# Designing a minibinder for a Flavobacterium PQQ-like domain-containing protein

How does a small protein hold on to a surface where aromatic rings and isoleucines lie among lysines and aspartates? Oily groups favor burial, while charged groups give up water reluctantly unless they find a partner. This site on a PQQ-like domain-containing protein from Flavobacterium poses that problem for a 76-residue minibinder.

The target, possibly one domain of the full protein: MKKIIIFILVISFSCKNRKEKLEYLICKDSVQYWNYEWPRERANYHGFTFSFDKNGKVTKYSFSKVKNKRWIFSDIPDTSIYRWEITNDSILIVMGTKKKIIRYTEDTIYAIDIESNENVYYTRVKGNLHIEKFPKIKIIKDDSLTGKKVDIKPLNI

The starting binder: MTPEEVAELLKKVLKDNGGIEVEVKEEGDEFLVRARRVPDQKPTNIVIVEKSEIEKFYDAIQNVAAEDIRAIFGLN

Folding the sequences together gives this model.
């Protein structure tokens, strides 16, 4: 009985420590911003910035590298989508996307997108950010992959 | 601003080699906007902008990367 309890405790601490270490890397303070870098065919001027908070909330911003400006997309009703977590096997899950973390430094996370098998990067944003207020818009997606449809009359096409 | 003015700007902003169709419908206090690649291949997003916000929207789409505007419309 003692050996089984000790073994369970060791496994629990080991998993918790690794997960906590990765969580701390991603979000040390209340909120941490990371640029999502896409290597293929990019002019290095466009992308996304994500904010990660300690409570597992994530926000996605459009990012123009040339203008150094970021906006928030309009309201999306399903809050369960705006989450991030780290699995015990070092998978970073961001808004349902799964990235296997390969290696990292203090300011860079190197990962593989599990679905596309492509290399991706997250680079830490240093300092404070200004977020532009994108005008109030609503977005209806035909296939509802990004959120629930709003009951709004469709375009007459 | 008129629906036609919004449509023409979006065509310019969203233009690529494939061509873009933009449709704008005025409904009550809102504009309903859709952009499609030509030839149309897939469903795209309907973007709804309050008339009171249309000037900010016009300014934003002029000063924001076209790729981000395409993402809003589901053109990526």

Every structure and every shift in binding described here is predicted, not measured. Each step changes binder residues in the running best, initially the starting design, which cannot be placed on the target with confidence.

1. Is a variant with Pro43 to Glu in a loop, Glu50 to Gly in strand 3 and Ile72 to Thr in helix 3 likely to gain or lose affinity? It is predicted to lose affinity. Neither design has a reliable placement, so contacts cannot explain the loss. The starting design stays.

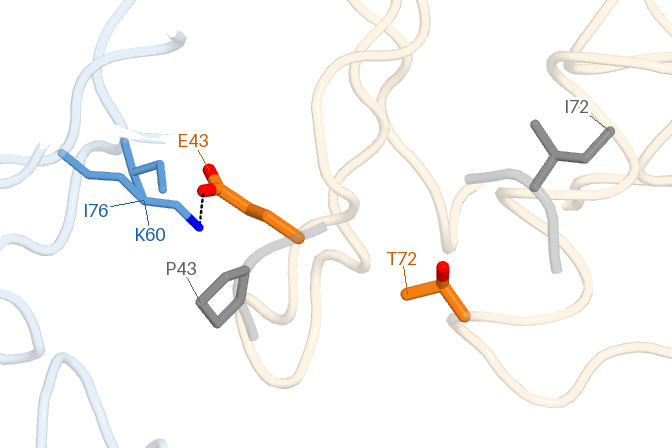
Ile72 to Thr and Pro43 to Glu near target Lys60 and Ile76, with the old binder laid onto the new pose, old side chains gray, new ones orange and target residues blue. These views use one predicted model apiece and draw its polar contacts as dashes; a bond that most other predictions lack is treated as absent in the text.

2. Would the loop changes Pro43 to Glu and Asn45 to Tyr help or hurt the interaction? Neither, really, according to the prediction. Adding a negative charge and an aromatic ring leaves the binder's placement uncertain, and neither change is kept.

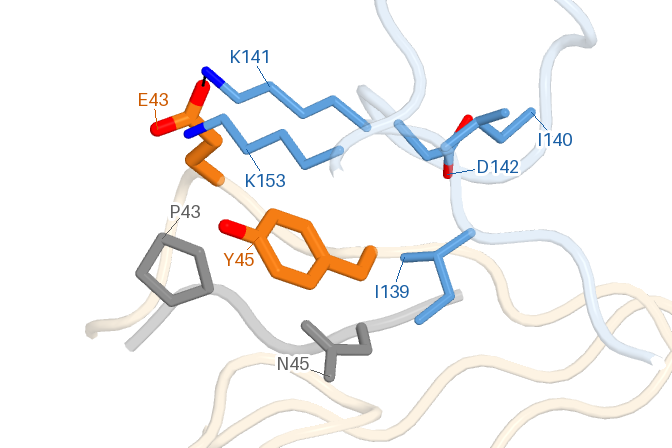
Asn45 to Tyr and Pro43 to Glu, with target Ile139, Ile140, Lys141, Asp142 and Lys153.

3. Does pairing Val33 to Met in strand 2 with Lys56 to Leu in helix 2 weaken binding? No, predicted binding looks unaffected. One oily side chain grows and another replaces a charge, but no dependable interface emerges. Both changes are dropped.

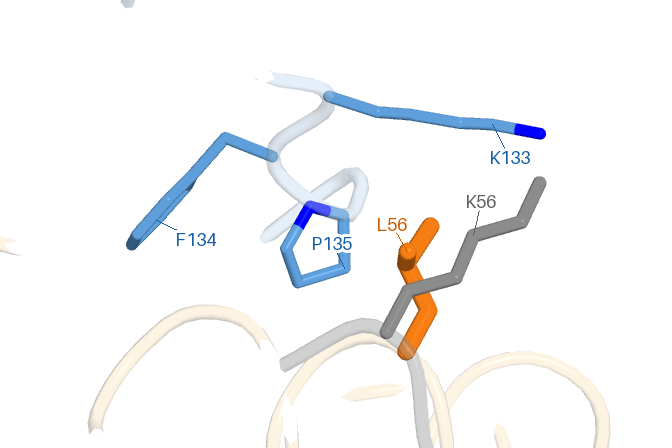
Lys56 to Leu, with target Lys133, Phe134 and Pro135.

4. If Pro43 to Val in the loop and Ile46 to Asn in strand 3 were made, would binding suffer? No, it is expected to hold steady. There are still no trustworthy contacts to compare, and the starting design remains the running best.

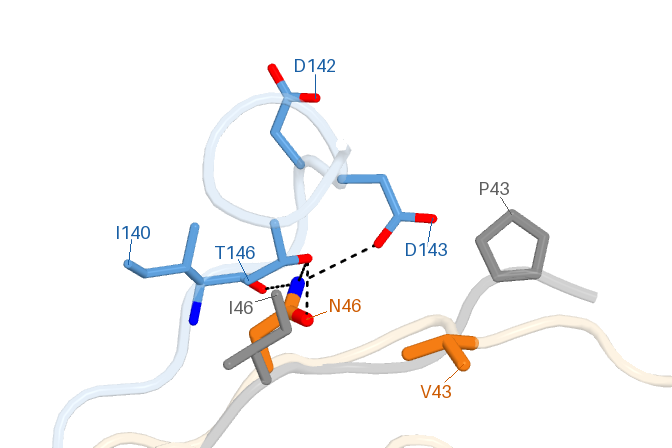
Ile46 to Asn and Pro43 to Val near target Ile140, Asp142, Asp143 and Thr146, with the old binder laid onto the new pose.

5. Is affinity likely to rise or fall with Pro3 to Leu in helix 1, Asn63 to Glu in helix 2 and Ala65 to Pro in the following loop? It is predicted to rise greatly, and all three changes carry forward. The binder now takes a well-defined position. Glu63 rests against target Lys67 and Trp71 and forms a salt bridge with target Lys69, which neutral asparagine cannot do. Pro65 nestles against target His46, Ser64 and Trp71, where its ring plausibly supplies nonpolar surface while stiffening the loop. Leu3 makes no lasting contact, so the other two are likelier contributors, though neither is tested alone.

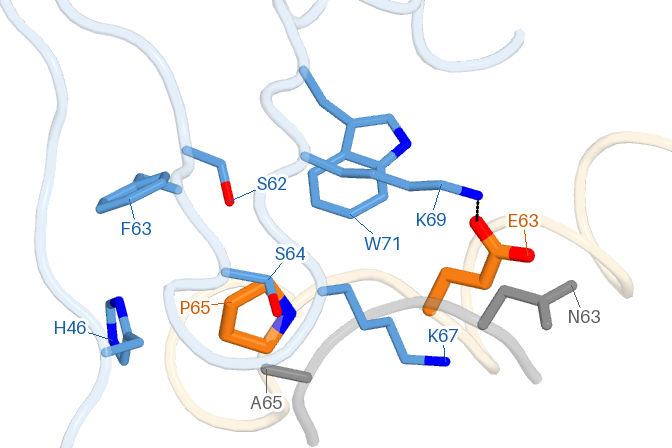
Ala65 to Pro and Asn63 to Glu, with target His46, Ser64, Lys67, Lys69 and Trp71.

6. Would Arg34 to Met in strand 2 and Glu63 to Gln in helix 2 help or hurt? They hurt predicted binding badly and are discarded. In the running best, Arg34 pairs with target Asp142 and Glu63 with target Lys69. The neutral replacements cannot form these salt bridges, and the placement becomes uncertain. Lost charge pairing is a reasonable explanation, but either change could be responsible.

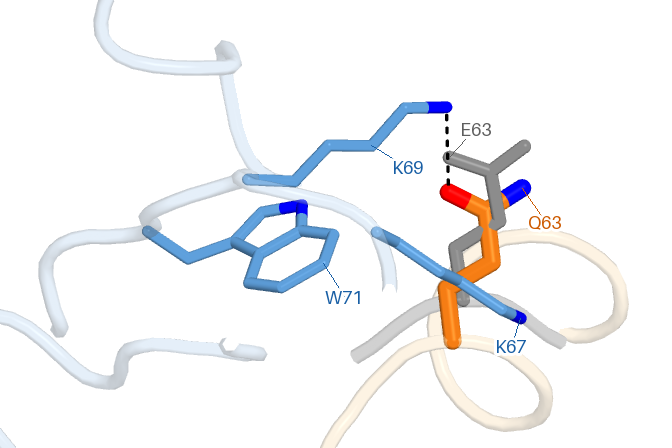
Glu63 to Gln, with target Lys67, Lys69 and Trp71.

7. Do Glu23 to Thr in strand 1 and Pro65 to Ala in the loop weaken binding? Yes, in the prediction they do, so neither is kept. Position 23 has no consistent contact either way. Ala65 still meets target His46 and makes a backbone hydrogen bond to target Ser62, but loses proline's packing with target Ser64 and Trp71. The binder shifts, and its Glu67 leaves target Tyr45, suggesting that the ring helps seat this region.

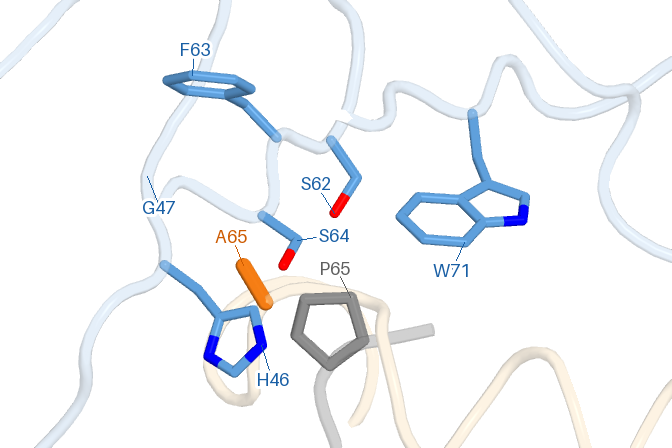
Pro65 to Ala, with target His46, Ser62, Ser64 and Trp71.

8. If Lys15 to Asp in a loop and Phe31 to Leu in strand 2 were made, would binding suffer? No, modelled binding would actually improve, and both changes join the running best. Neither position engages the target steadily, before or after. Elsewhere, binder Phe57 gains packing with target Pro135. The benefit may be indirect, but the contacts do not show how it arises.

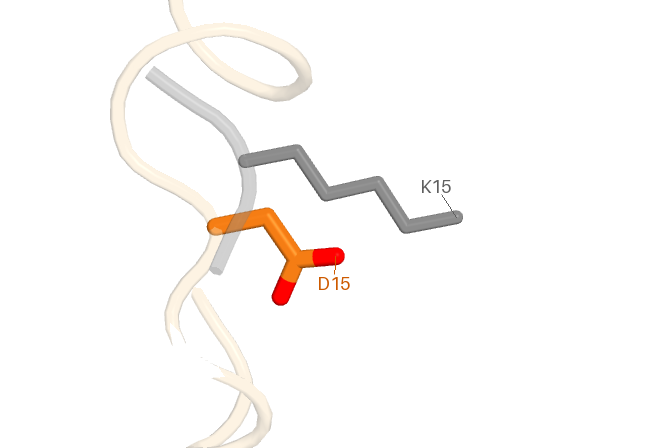
Lys15 to Asp, with no target residue near enough to draw.

9. Is a variant with Glu63 to Gln in helix 2, Pro65 to Ile in the loop and Asp68 to Leu in helix 3 likely to gain or lose affinity? It is predicted to lose a great deal and is set aside. Beforehand, Glu63 pairs with target Lys69, Pro65 lies against target Phe63 and Ser64, and Asp68 hydrogen-bonds to target Ser62. Afterward, the binder cannot be placed reliably. Losing the charge, the rigid ring or the hydrogen-bond acceptor could each contribute.

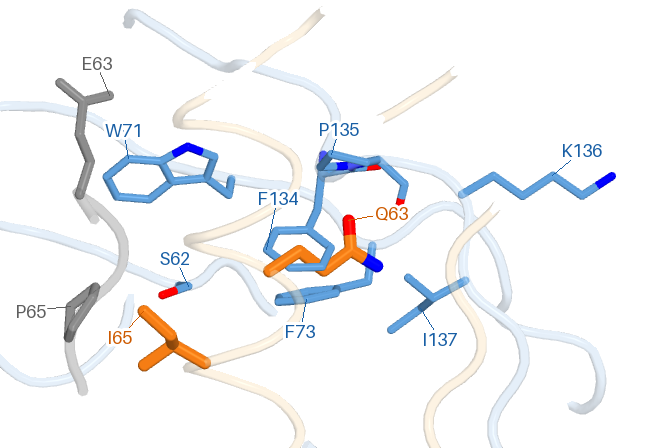
Glu63 to Gln and Pro65 to Ile, with the variant laid onto the earlier pose and target Ser62, Trp71, Phe73 and Phe134 drawn.

10. Would the loop changes Gly18 to Ile and Thr44 to Ser help or hurt? Neither, really, as computed binding is about the same. Position 18 has no stable contact in either form. Thr44 only grazes target Ile140, Lys141 and Asp142, so the smaller serine probably gives up little in losing them. Binder Arg34 gains contact with target Ile152, but the running best stands.

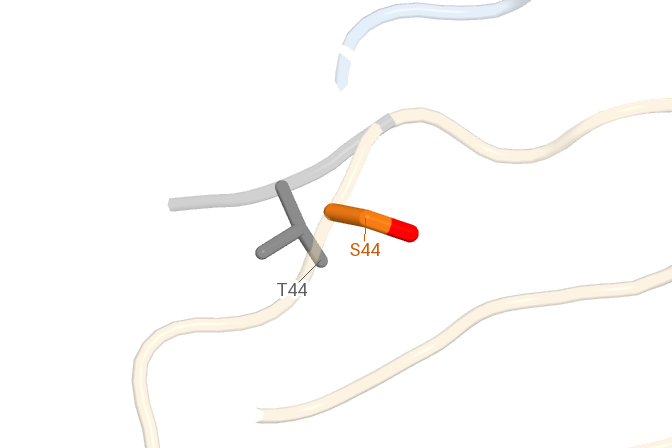
Thr44 to Ser, with no target residue within drawing range.

11. Do Leu32 to Glu in strand 2 and Pro43 to Leu in the loop weaken binding? No, they are predicted to strengthen it, and both carry forward. Position 32 holds no contact with either residue. Pro43 only brushes target Asp143, whereas Leu43 lies along target Asp142, Asp143 and Ser144. Even polar residues offer carbon atoms for packing, and leucine's reach may exploit them, although Glu32 could also contribute. Glutamate and valine at 43 brought no gain earlier, but came with other changes in a binder lacking a settled position.

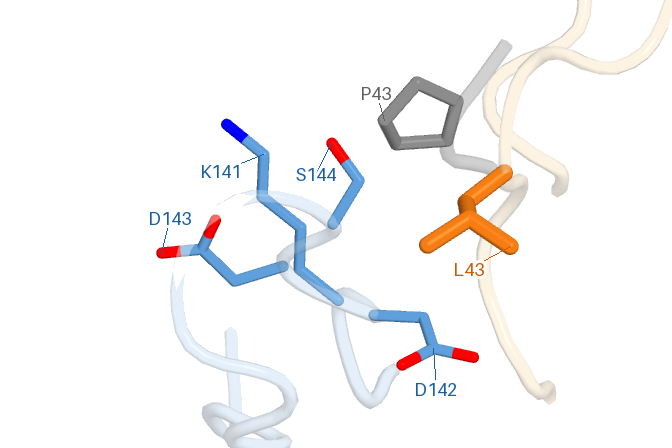
Pro43 to Leu, with target Lys141, Asp142, Asp143 and Ser144.

12. If Ala60 to Val in helix 2 and Pro65 to Ala in the loop were made, would binding suffer? Yes, predicted binding would suffer severely, so both are dropped. Val60 keeps alanine's contacts with target Phe134 and Pro135 and adds target Trp71. However, Pro65 fits against target His46, Phe63, Ser64 and Trp71, while Ala65 merely skims that histidine. Binder Glu63 also loses its salt bridge, and binder Ile48 its packing with target Lys138. New contacts from binder Asn45 and Glu53 to target Lys141 and Lys136, respectively, apparently fail to compensate.

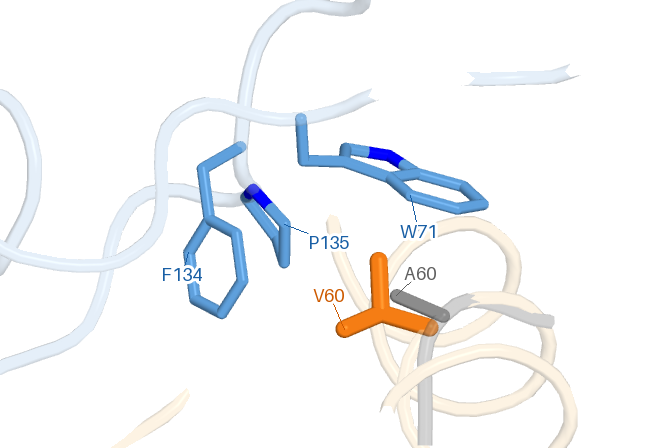
Ala60 to Val near target Trp71, Phe134 and Pro135, with the old binder laid onto the new pose.

13. Is affinity likely to rise or fall with Val49 to Ala in strand 3 and Glu63 to Thr in helix 2? It is expected to fall sharply, and the running best stays. Val49 only lightly meets target Lys136 and Ile137, whereas Glu63 leans on target Trp71 and pairs with target Lys69. The variant has no dependable placement. Short, neutral threonine is the likelier cause, in keeping with the losses involving glutamine here, though the change is not isolated.

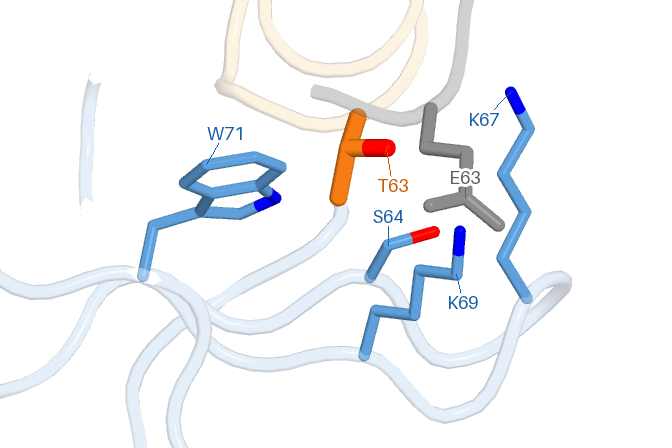
Glu63 to Thr, with target Ser64, Lys67, Lys69 and Trp71.

14. Would Leu3 to Pro in helix 1 and Ile61 to Val in helix 2 help or hurt? Neither, by the prediction, and they are not kept. Valine is a carbon smaller than isoleucine but still reaches target Phe134. Position 3 stays out of steady contact, and its tolerance of the original proline suggests that Leu3 added little in step 5.

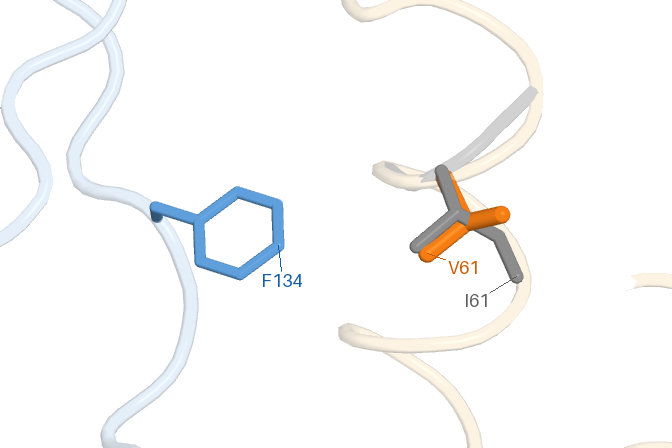
Ile61 to Val, with target Phe134.

15. Does combining Phe57 to Ile in helix 2 with Glu67 to Leu and Ile72 to Phe in helix 3 weaken binding? Yes, modelled binding weakens greatly, and the changes are discarded. In the running best, Phe57 covers target Phe134, Pro135 and Ile137, Glu67 meets target Tyr45, and Ile72 sits among target Phe73, Phe134, Ile137 and Ile139. All the replacements are hydrophobic, yet the placement becomes unreliable. Shape may matter as much as oiliness here, or the lost charge may be to blame.

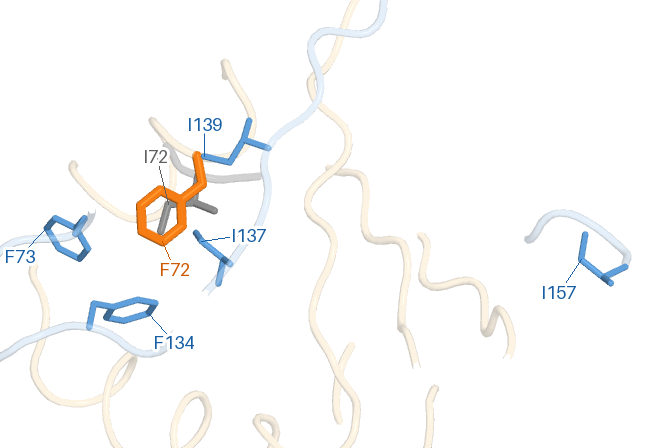
Ile72 to Phe, with target Phe73, Phe134, Ile137, Ile139 and Ile157.

16. If Lys25 to Ile in strand 1 and Pro65 to Ala in the loop were made, would binding suffer? Yes, it is predicted to suffer heavily, so neither is kept. Position 25 has no persistent contact either way. Alanine trades proline's fit against target His46, Phe63, Ser64 and Trp71 for glancing contact with target His46, Phe48 and Ser62. Binder Ala60 and Asp68 gain target Trp71 and Phe73, respectively, while binder Ala71 loses target Ile157. Every step removing Pro65 fares worse, which implicates the ring, although other changes always accompany it.

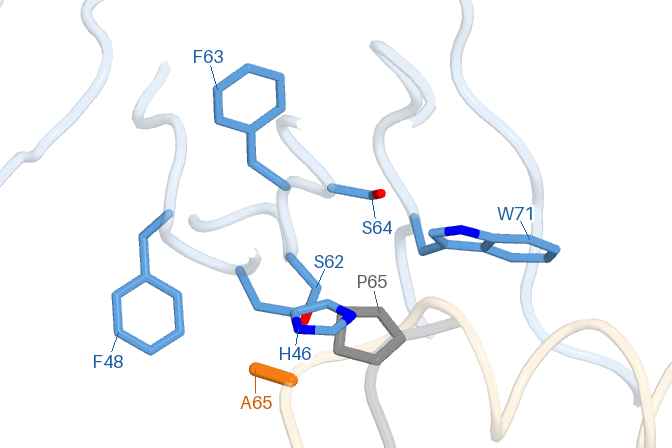
Pro65 to Ala, with target His46, Phe48, Ser62, Phe63, Ser64 and Trp71.

The overall best is the design from step 11, predicted to bind far better than the start through a confidently modelled interface. It carries Leu3, Glu63 and Pro65 from step 5, Asp15 and Leu31 from step 8, and Glu32 and Leu43 from step 11.

Its sequence: MTLEEVAELLKKVLDDNGGIEVEVKEEGDELEVRARRVPDQKLTNIVIVEKSEIEKFYDAIQEVPAEDIRAIFGLN

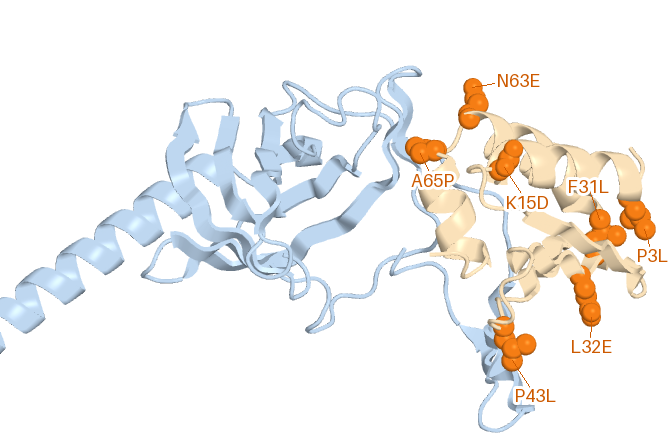
The final complex, with the target pale blue, the binder pale orange and side chains that differ from the start as orange spheres.

So what does this target want from a binder? The predictions most consistently favor a long, acidic side chain at binder position 63, facing target Lys69, and proline at 65, against target His46, Phe63, Ser64 and Trp71. Nearby, the binder's hydrophobic Phe57, Ala60, Ile61, Val64, Ile69 and Ile72 gather around target Phe134, with valine tolerated at 61.

Along strand 3, binder Ile46 and Ile48 form backbone hydrogen bonds with target Ile140 and Lys138. With less evidence, the predictions also favor leucine at 43, arginine at 34 to pair with target Asp142, and aspartate at 68 to hydrogen-bond with target Ser62.

They disfavor designs that neutralize position 63, replace Pro65 or exchange Ile72 for a polar or aromatic residue, though each of these warnings rests on changes made in combination.